User: My target is a bacterial protein annotated as containing a putative restriction endonuclease domain. The site is mostly loops, with some helix and strand, and my binder is a nanobody.

Target sequence: MAFALHEARAMGRSSAMTVRRPPETRSTERNAPSVEAAFQAAPEVMVAEILEGELHLSPRPARPHANVYANLSILLGRPFKFGEDGPGGWVLLAEPELHLGPRPDKVVPDLAGWRRERLPQAVGGADAPAHYALAPDWACEILSQSTRRLDQGPKMRIYAREGVGHLWHVDPIARTLDLFRLAQGDWLRVERFTGEGRVRVEPFDAIELDMALLWSE

Starting nanobody: EVQLVESGGGVVQPGGSLRLSCAASGFSISIVNMYWYRQAAGIERELIASIAYTGNINYVDSVKGRFTISRDNSENTMYLQMNSLRAEDTGLYYCTAPAVGPGGRAPPGITSYWGQGTLVTVSS

In silico complex, binder last:
């Protein structure tokens, strides 16, 4: 079976919506060609994902989500990506397009991280492909009204299947951080962190995370 | 070159056992997730078991408790131990792995590597 890549008219909308395949497509080891074509044709202003064989288009998030996203990137990047005032040893990416499993599921976490030793050595420098096939060691979803159902449903199932060791759900409105650890194929919610104190959150527990800075504008 | 080669299929009676192997070459299985699929006649391939690079394992309900996936990184080989086999387990069994290139990115034009399949027949 070949997947056709061509410019189909996208059905982009301002709200998150589910684009479903016709009913006759029930079960497959691959995504339906129509779903793949719609993914490729998605408007650039939308975040497109294929989750468990279904296309999902999500709008860009509101300011509270974007603010936490920026703050997390700052707070984790220096100690873990760059090794400054921390152990380093991570590759951290914002909004990487992940193709996971053989269908595949096409998933865009807000942040994802890999232990650096897991990555094959790069030769030649220039990366032509837009997506990553290697499951991350850590993923983070910053919850929003429009994407919460996906983050708490199919994305958790996909990350568990693919062996993501740690998952964070960060709620900018409730000002909570939920830490999930994968244990025997299921998510254990290890702790919900609230408020503005300093906390240590796996897998980045080598530093204290200042939750006041996480929510700060 | 990358290859996945399945072996260990055969004919068994209901209630019997088989052990499938998936020998990989051209890449290390220690850094990727690996999957078993099966294909019964007239049906599309279905995922039945997966093992993550971390060792995390998943099964579909129809094989839980009967099948055991494992891997040996030193032999670069994944296994599927199939016990208490039933007639509905008859089919071609494939192993697959993601195609992973430099920096963890997929190579152009390739999503996954697949083996040729090994046939399992459960009949009296």
């Amino acid at each position: 079976m070949a997947f056709a890549l061509h410019e189909a008219r996208a059905m982009g909308r301002s709200s998150a919506m589910t684009v479903r395949r016709p009913p006759e497509t029930r079960s497959t080891e691959r995504n339906a060609p129509s779903v793949e074509a719609a993914f490729q044709a998605a408007p650039e202003v939308m975040v497109a994902e294929i989750l468990e064989g279904e296309l999902h288009l999500s709008p860009r998030p509101a300011r509270p989500h974007a603010n936490v996203y920026a703050n997390l990137s700052i707070l984790l990047g220096r100690p873990f990506k760059f090794g400054e005032d921390g152990p380093g040893g991570w590759v951290l990416l914002a909004e990487p397009e992940l193709h996971l499993g053989p269908r595949p599921d096409k998933v865009v976490p807000d942040l994802a991280g890999w232990r650096r030793e897991r990555l094959p050595q790069a030769v030649g420098g220039a990366d032509a492909p837009a997506h990553y096939a290697l499951a991350p060691d850590w993923a983070c979803e910053i919850l929003s009204q429009s994407t919460r159902r996906l983050d708490q449903g199919p994305k958790m199932r996909i990350y568990a299947r693919e062996g993501v060791g740690h998952l964070w759900h960060v709620d900018p409105i409730a000002r909570t951080l939920d830490l999930f650890r994968l244990a025997q194929g299921d998510w254990l919610r290890v702790e919900r962190f609230t408020g503005e104190g300093r906390v240590r959150v796996e897998p980045f527990d080598a530093i204290e995370l200042d939750m006041a800075l996480l929510w700060s504008e | 070159e990358v290859q996945l080669v399945e072996s260990g299929g055969g004919v068994v009676q209901p209630g019997g056992s088989l052990r499938l192997s998936c020998a990989a070459s051209g890449f290390s299985i220690s850094i990727v997730n690996m999957y078993w699929y099966r294909q019964a006649a007239g049906i599309e391939r279905e995922l039945i078991a997966s093992i993550a690079y971390t060792g995390n394992i998943n099964y579909v309900d129809s094989v839980k408790g009967r099948f055991t996936i494992s891997r040996d990184n030193s032999e670069n080989t994944m296994y599927l131990q199939m016990n208490s086999l039933r007639a509905e387990d008859t089919g071609l069994y494939y192993c697959t792995a993601p195609a992973v290139g430099p920096g963890g990115r997929a190579p152009p034009g390739i999503t996954s590597y697949w083996g040729q399949g090994t046939l399992v027949t459960v009949s009296s």

Expert: The structures and binding effects here are a model's predictions, not measurements. Numbering is sequential along each chain rather than by an antibody scheme, and residues are the binder's unless marked as the target's. Each variant is made from, and compared with, the best design so far: the template.

User: Briefly, how does asparagine in place of Gly103 change binding? This CDR3 glycine makes a backbone hydrogen bond to target Pro120.

Expert: It erodes predicted binding. The variant has no reliable placement on the target, so contacts cannot explain why.

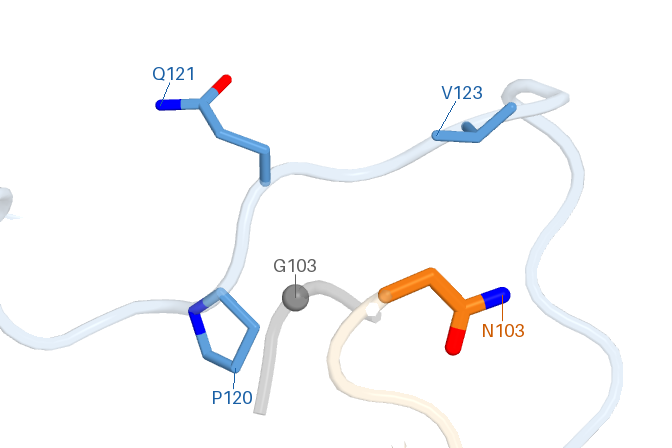
Asparagine in place of Gly103 near target Pro120, Gln121 and Val123, with the old residue gray, the new orange and the target blue. These views use one predicted model apiece and draw its polar contacts as dashes; the text follows the consensus of the predictions, so the two can differ.

User: Asn33 in CDR1 hydrogen-bonds to the side chain and backbone of target Glu162. My colleague thinks tryptophan in its place binds more poorly. Is that true?

Expert: The prediction agrees. The binding arrangement becomes uncertain; a bulky indole probably cannot reproduce the small amide's two bonds.

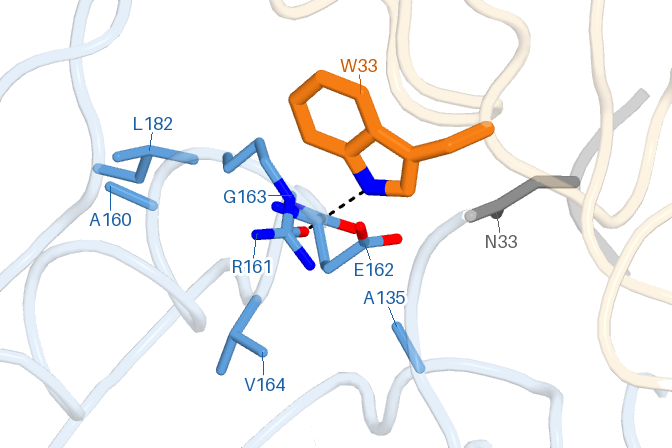
Tryptophan in place of Asn33, near target Arg161, Glu162 and Gly163.

User: Would I regret ordering threonine in place of Ser28 with isoleucine in place of Ala106? Ser28 in CDR1 has no lasting contact, while Ala106 in CDR3 rests against target His131.

Expert: Probably, as predicted binding worsens. No dependable complex emerges, and neither substitution can be blamed alone.

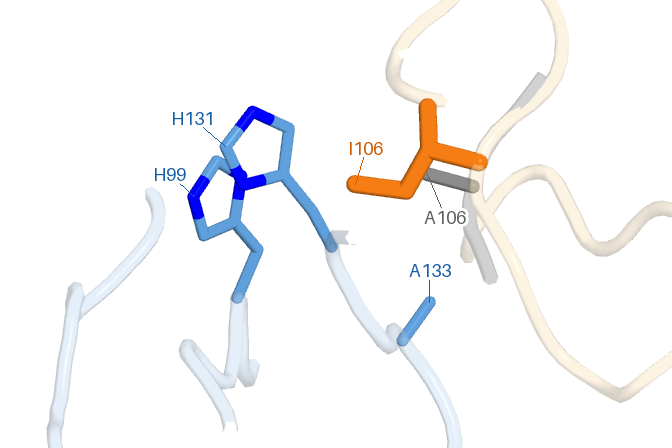
Isoleucine in place of Ala106, near target His99, His131 and Ala133.

User: Arg105 in CDR3 lies against target Tyr132 and hydrogen-bonds to it. Does alanine in its place bind more tightly?

Expert: No, predicted binding is essentially unchanged, so the template stays. Ala105 meets target Pro129 and Leu47 meets target Arg161, while Tyr35 loses target Pro102 and Asn56 loses two hydrogen bonds. The gains and losses may cancel.

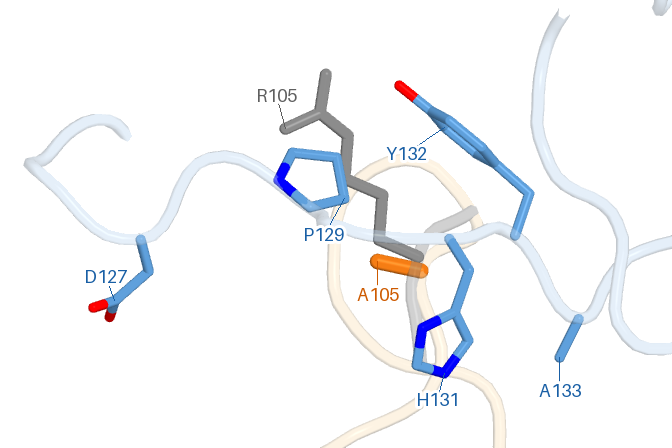
Alanine in place of Arg105, near target Pro129 and Tyr132.

User: I'm worried that alanine in place of Ile57, a CDR2 residue with no consistent target contact, might wreck binding. Should I be?

Expert: No, it is expected to enhance binding, and this becomes the template. Ala57 has no consistent contact either, but Asn33 now presses against target Glu162, and Gly104 gains a backbone hydrogen bond to target Leu134. The benefit is presumably indirect.

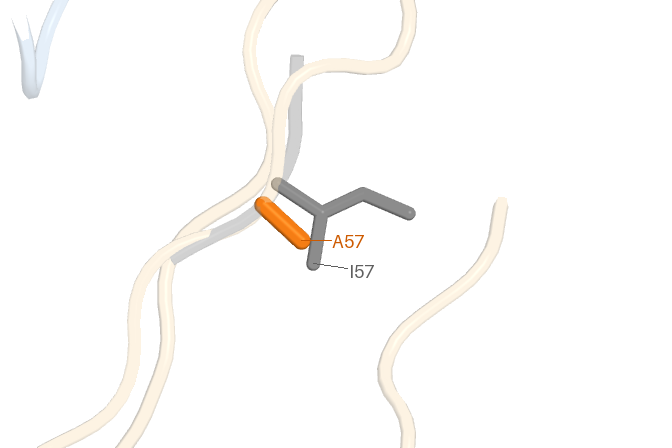
Alanine in place of Ile57, with no target residue close enough to show.

User: What does phenylalanine in place of Gly103 do, given that glycine's backbone bond to target Pro120?

Expert: It weakens modelled binding. The ring lies against target Gln121, Ala122 and Val123, but the binder shifts, separating Val100 from target Ala133 and breaking Gly104's bond to target Leu134. The loop may need glycine's small size or flexibility.

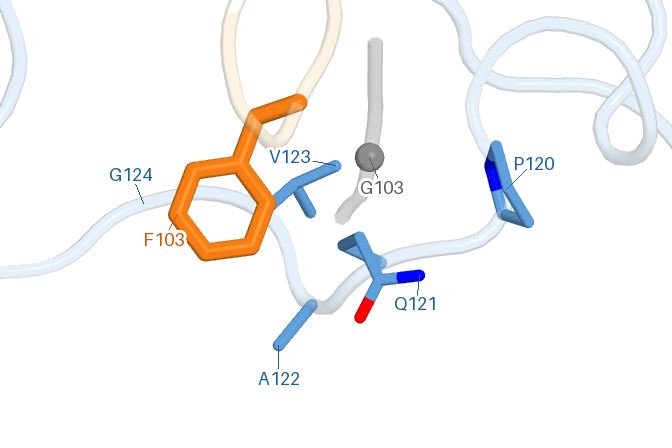
Phenylalanine in place of Gly103, near target Pro120 through Gly124.

User: Tyr35 touches target Gly101, Pro102 and Glu162, hydrogen-bonding to the last. Is arginine in its place worse, as my colleague suspects?

Expert: Yes, predicted binding is poorer. Arg35 keeps target Pro102 and forms a salt bridge with target Glu162, but sits near the positive target Arg161. The binder moves, and Arg45 loses its salt bridge to target Glu29. Repulsion and the missing ring may outweigh the new charge pair.

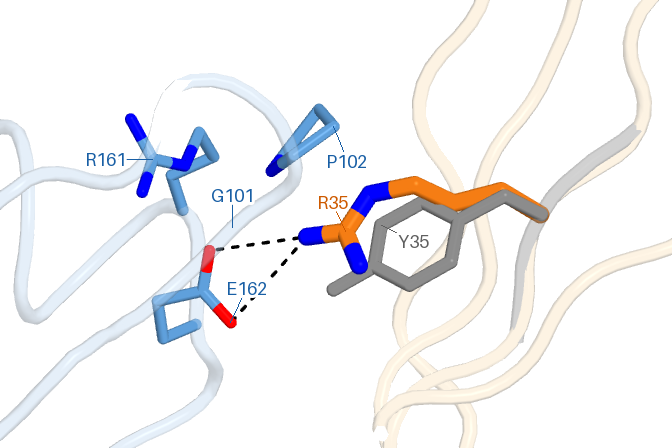
Arginine in place of Tyr35, near target Pro102, Arg161 and Glu162.

User: Val100 in CDR3 nestles against target Pro120, Ala133 and Leu134. Would I regret methionine in its place?

Expert: Probably, since computed binding declines. Met100 keeps only the latter two contacts, the binder shifts, and Gly104 loses its bond to target Leu134. A longer side chain may displace the loop.

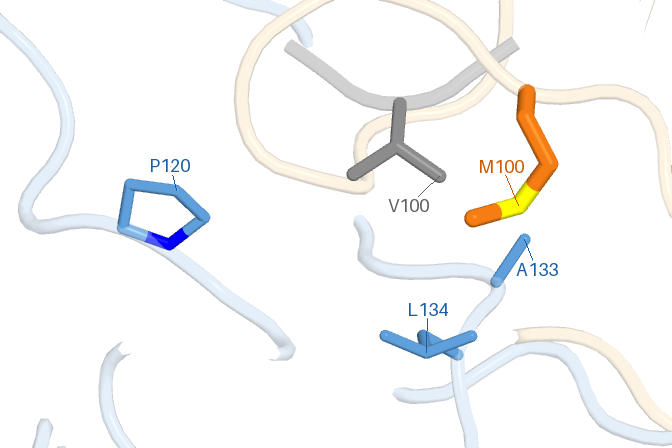
Methionine in place of Val100, near target Pro120, Ala133 and Leu134.

User: Thr54 in CDR2 only grazes target Gly163. Does asparagine in its place tighten binding?

Expert: Yes, in the prediction, and it joins Ala57 in the template. Asn54 hydrogen-bonds to the backbone of target Gly163, and Trp114 gains contact with target Glu29. The amide seems to reach a partner that threonine cannot.

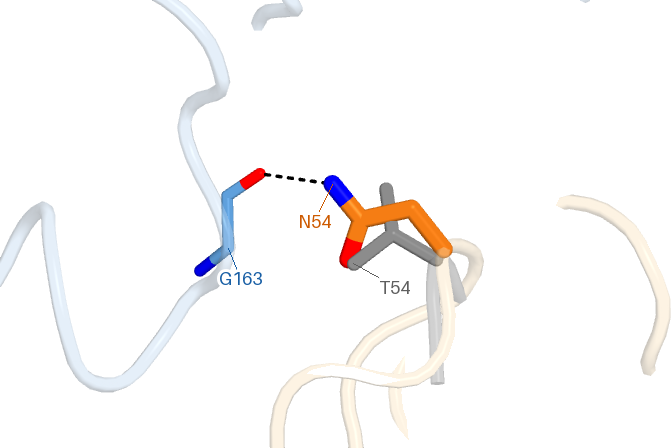
Asparagine in place of Thr54, beside target Gly163.

User: Should I worry about aspartate in place of Asn54 together with asparagine in place of Gly103? The old residues bond to the backbones of target Gly163 and Pro120, respectively.

Expert: Yes, binding is predicted to worsen. Both bonds disappear, and the binder shifts, costing Ile31 its contacts with target Arg118 and Pro120. Aspartate lacks asparagine's side-chain hydrogen-bond donor, and Asn103 is unfavorable alone in the starting design, so both may contribute.

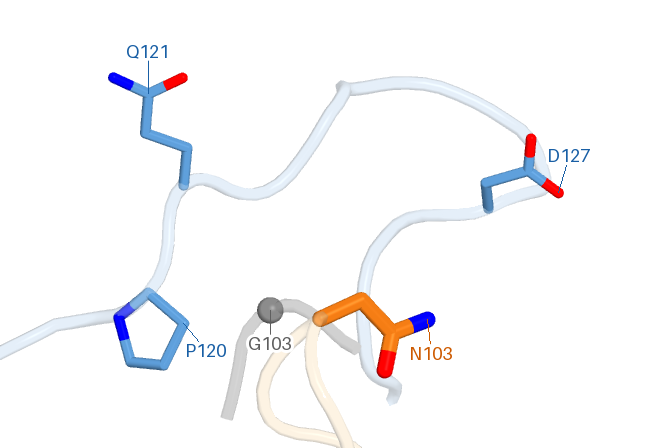
Asparagine in place of Gly103, near target Pro120, Gln121 and Asp127.

User: Explain the effect of leucine in place of Ala52 plus tyrosine in place of Gly101. Ala52 brushes target Glu162 and Gly163, and Gly101 brushes target Pro120.

Expert: Predicted binding falls sharply. Leu52 leans on target Glu162, Tyr101 finds no stable partner, and Ile31 and Asn33 lose contacts as the binder moves. Crowding at either position is plausible.

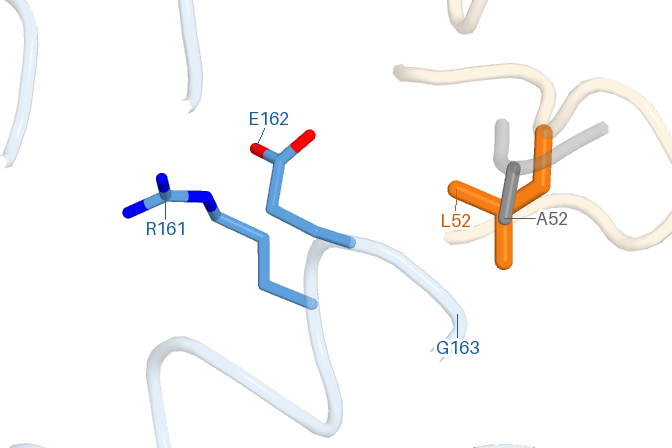
Leucine in place of Ala52, near target Arg161, Glu162 and Gly163.

User: Arg105 now bonds to target Tyr132 and the backbone of target Pro129. My colleague expects alanine in its place to weaken this template. Do you?

Expert: No, it is predicted to bind more strongly, and is carried forward. Ala105 rests on target Pro129, while Ile31 and Gly103 lose their backbone hydrogen bonds. The contacts do not readily explain the gain, but the earlier neutral result suggests that it depends on Ala57, Asn54 or both.

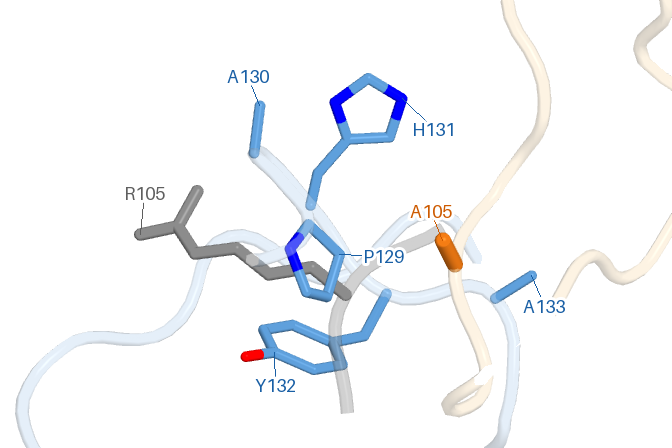
Alanine in place of Arg105, near target Pro129 through Ala133.

User: Would I regret threonine in place of Ser28 with valine in place of Ala106? Ser28 still lacks a regular partner, and Ala106 shares a backbone hydrogen bond with target His131.

Expert: No, modelled binding improves, and both enter the template. Val106 keeps that bond and fits against target His99, His131, Tyr132 and Ala133, while Thr28 makes no lasting contact. Valine's added nonpolar surface is the likelier cause, though it is not isolated. The earlier isoleucine pairing may reflect excess bulk or its different template.

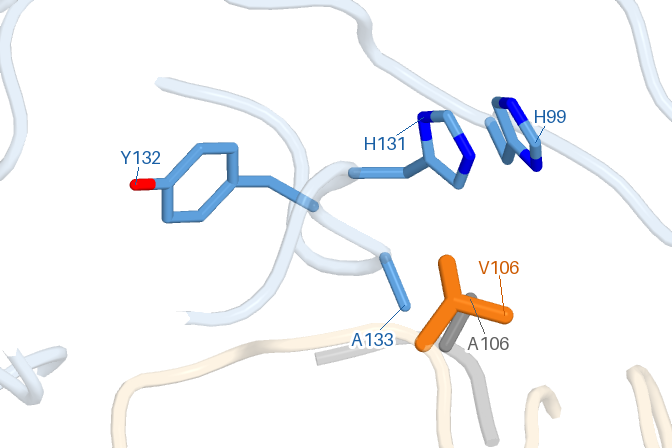
Valine in place of Ala106, near target His99, His131, Tyr132 and Ala133.

User: Does leucine in place of Tyr35 bind more tightly? The tyrosine still contacts target Gly101, Pro102 and Glu162.

Expert: No, predicted binding is far weaker. Leu35 retains only target Pro102, and the shifted binder loses Arg45's salt bridge to target Glu29. Together with the arginine variant, this suggests that the site favors a flat ring carrying a hydrogen-bonding hydroxyl.

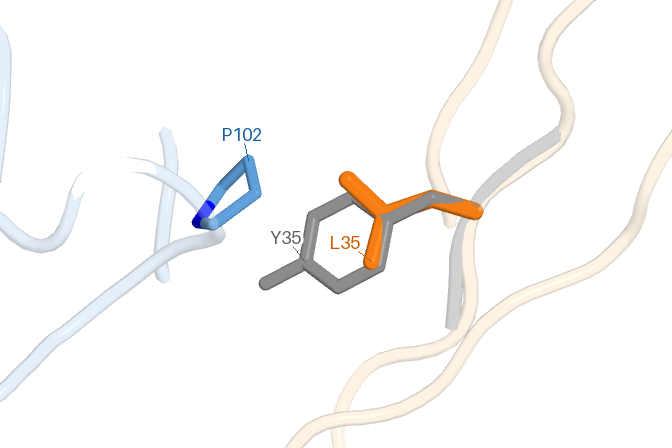
Leucine in place of Tyr35, beside target Pro102.

User: Val100 touches target Leu134, and Ala105 touches target Pro129. Should proline in place of Val100 plus lysine in place of Ala105 worry me?

Expert: Yes, binding is expected to be much worse. Lys105 adds a hydrogen bond to the backbone of target Asp127, but Pro100 hardly reaches target Leu134, and Glu46 loses its salt bridge with target Arg26. Proline may distort CDR3, although lysine could share the blame.

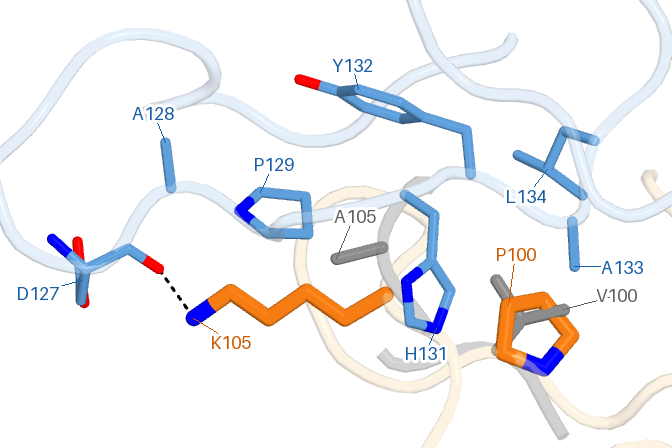
Proline in place of Val100 and lysine in place of Ala105, near target Asp127, Pro129 and Leu134.

User: What happens with glutamine in place of Asn54 and aspartate in place of Ser112? Asn54 bonds to target Gly163, and Ser112 in CDR3 skims target Pro102.

Expert: Computed binding drops steeply. Gln54 keeps the bond and Asp112 has no settled contact, but the binder moves and Tyr35 loses its packing against target Pro102 and Glu162. Either the longer amide or the new charge could be responsible.

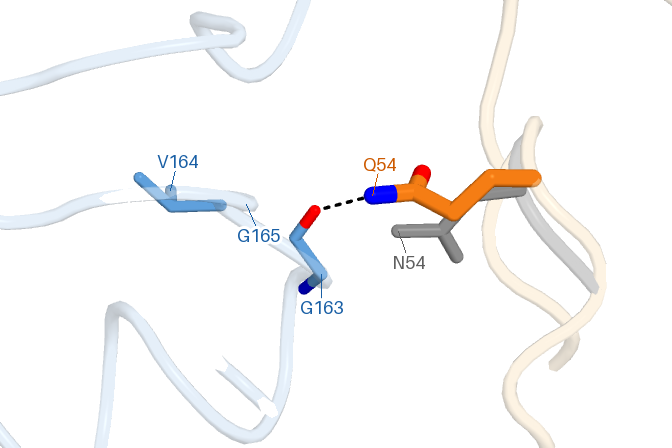
Glutamine in place of Asn54, near target Gly163, Val164 and Gly165.

User: Which design comes out best overall?

Expert: The one carrying Thr28, Asn54, Ala57, Ala105 and Val106. It is predicted to bind far better than the start, with a confidently modelled interface.

Its sequence: EVQLVESGGGVVQPGGSLRLSCAASGFTISIVNMYWYRQAAGIERELIASIAYNGNANYVDSVKGRFTISRDNSENTMYLQMNSLRAEDTGLYYCTAPAVGPGGAVPPGITSYWGQGTLVTVSS

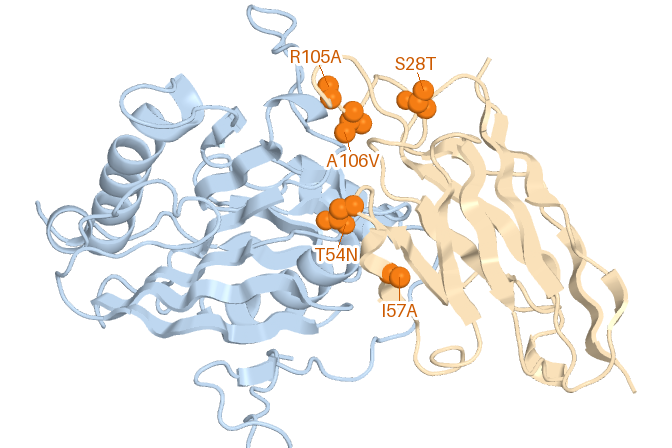
The final complex, with the target pale blue, the binder pale orange and side chains that differ from the start as orange spheres.

User: What does this target want from a binder?

Expert: The predictions favor polar groups of suitable reach around target Glu162 and Gly163: short amides at binder positions 33 and 54, and tyrosine at 35, which also covers target Pro102. In CDR3 they favor compact residues along target Pro129 through Leu134: valine at 100 and alanine at 105, plus valine at 106, tested only alongside Thr28. Alanine at 57 seems to help indirectly.

Other modelled contacts look worth keeping, though no substitution tests them. Tyr53 hydrogen-bonds to target Arg118 and Asp137, Asn56 and Gly104 bond to the target's backbone, and framework Arg45 and Glu46 pair with target Glu29 and Arg26.

The predictions argue against replacing Tyr35 or Gly103 and against enlarging Asn33 or Val100. From paired substitutions only, they also discourage bulk at 52 and 101, proline at 100 with lysine at 105, aspartate or glutamine at 54, and aspartate at 112. A new local contact tends not to pay when it shifts the binder off the contacts it already has.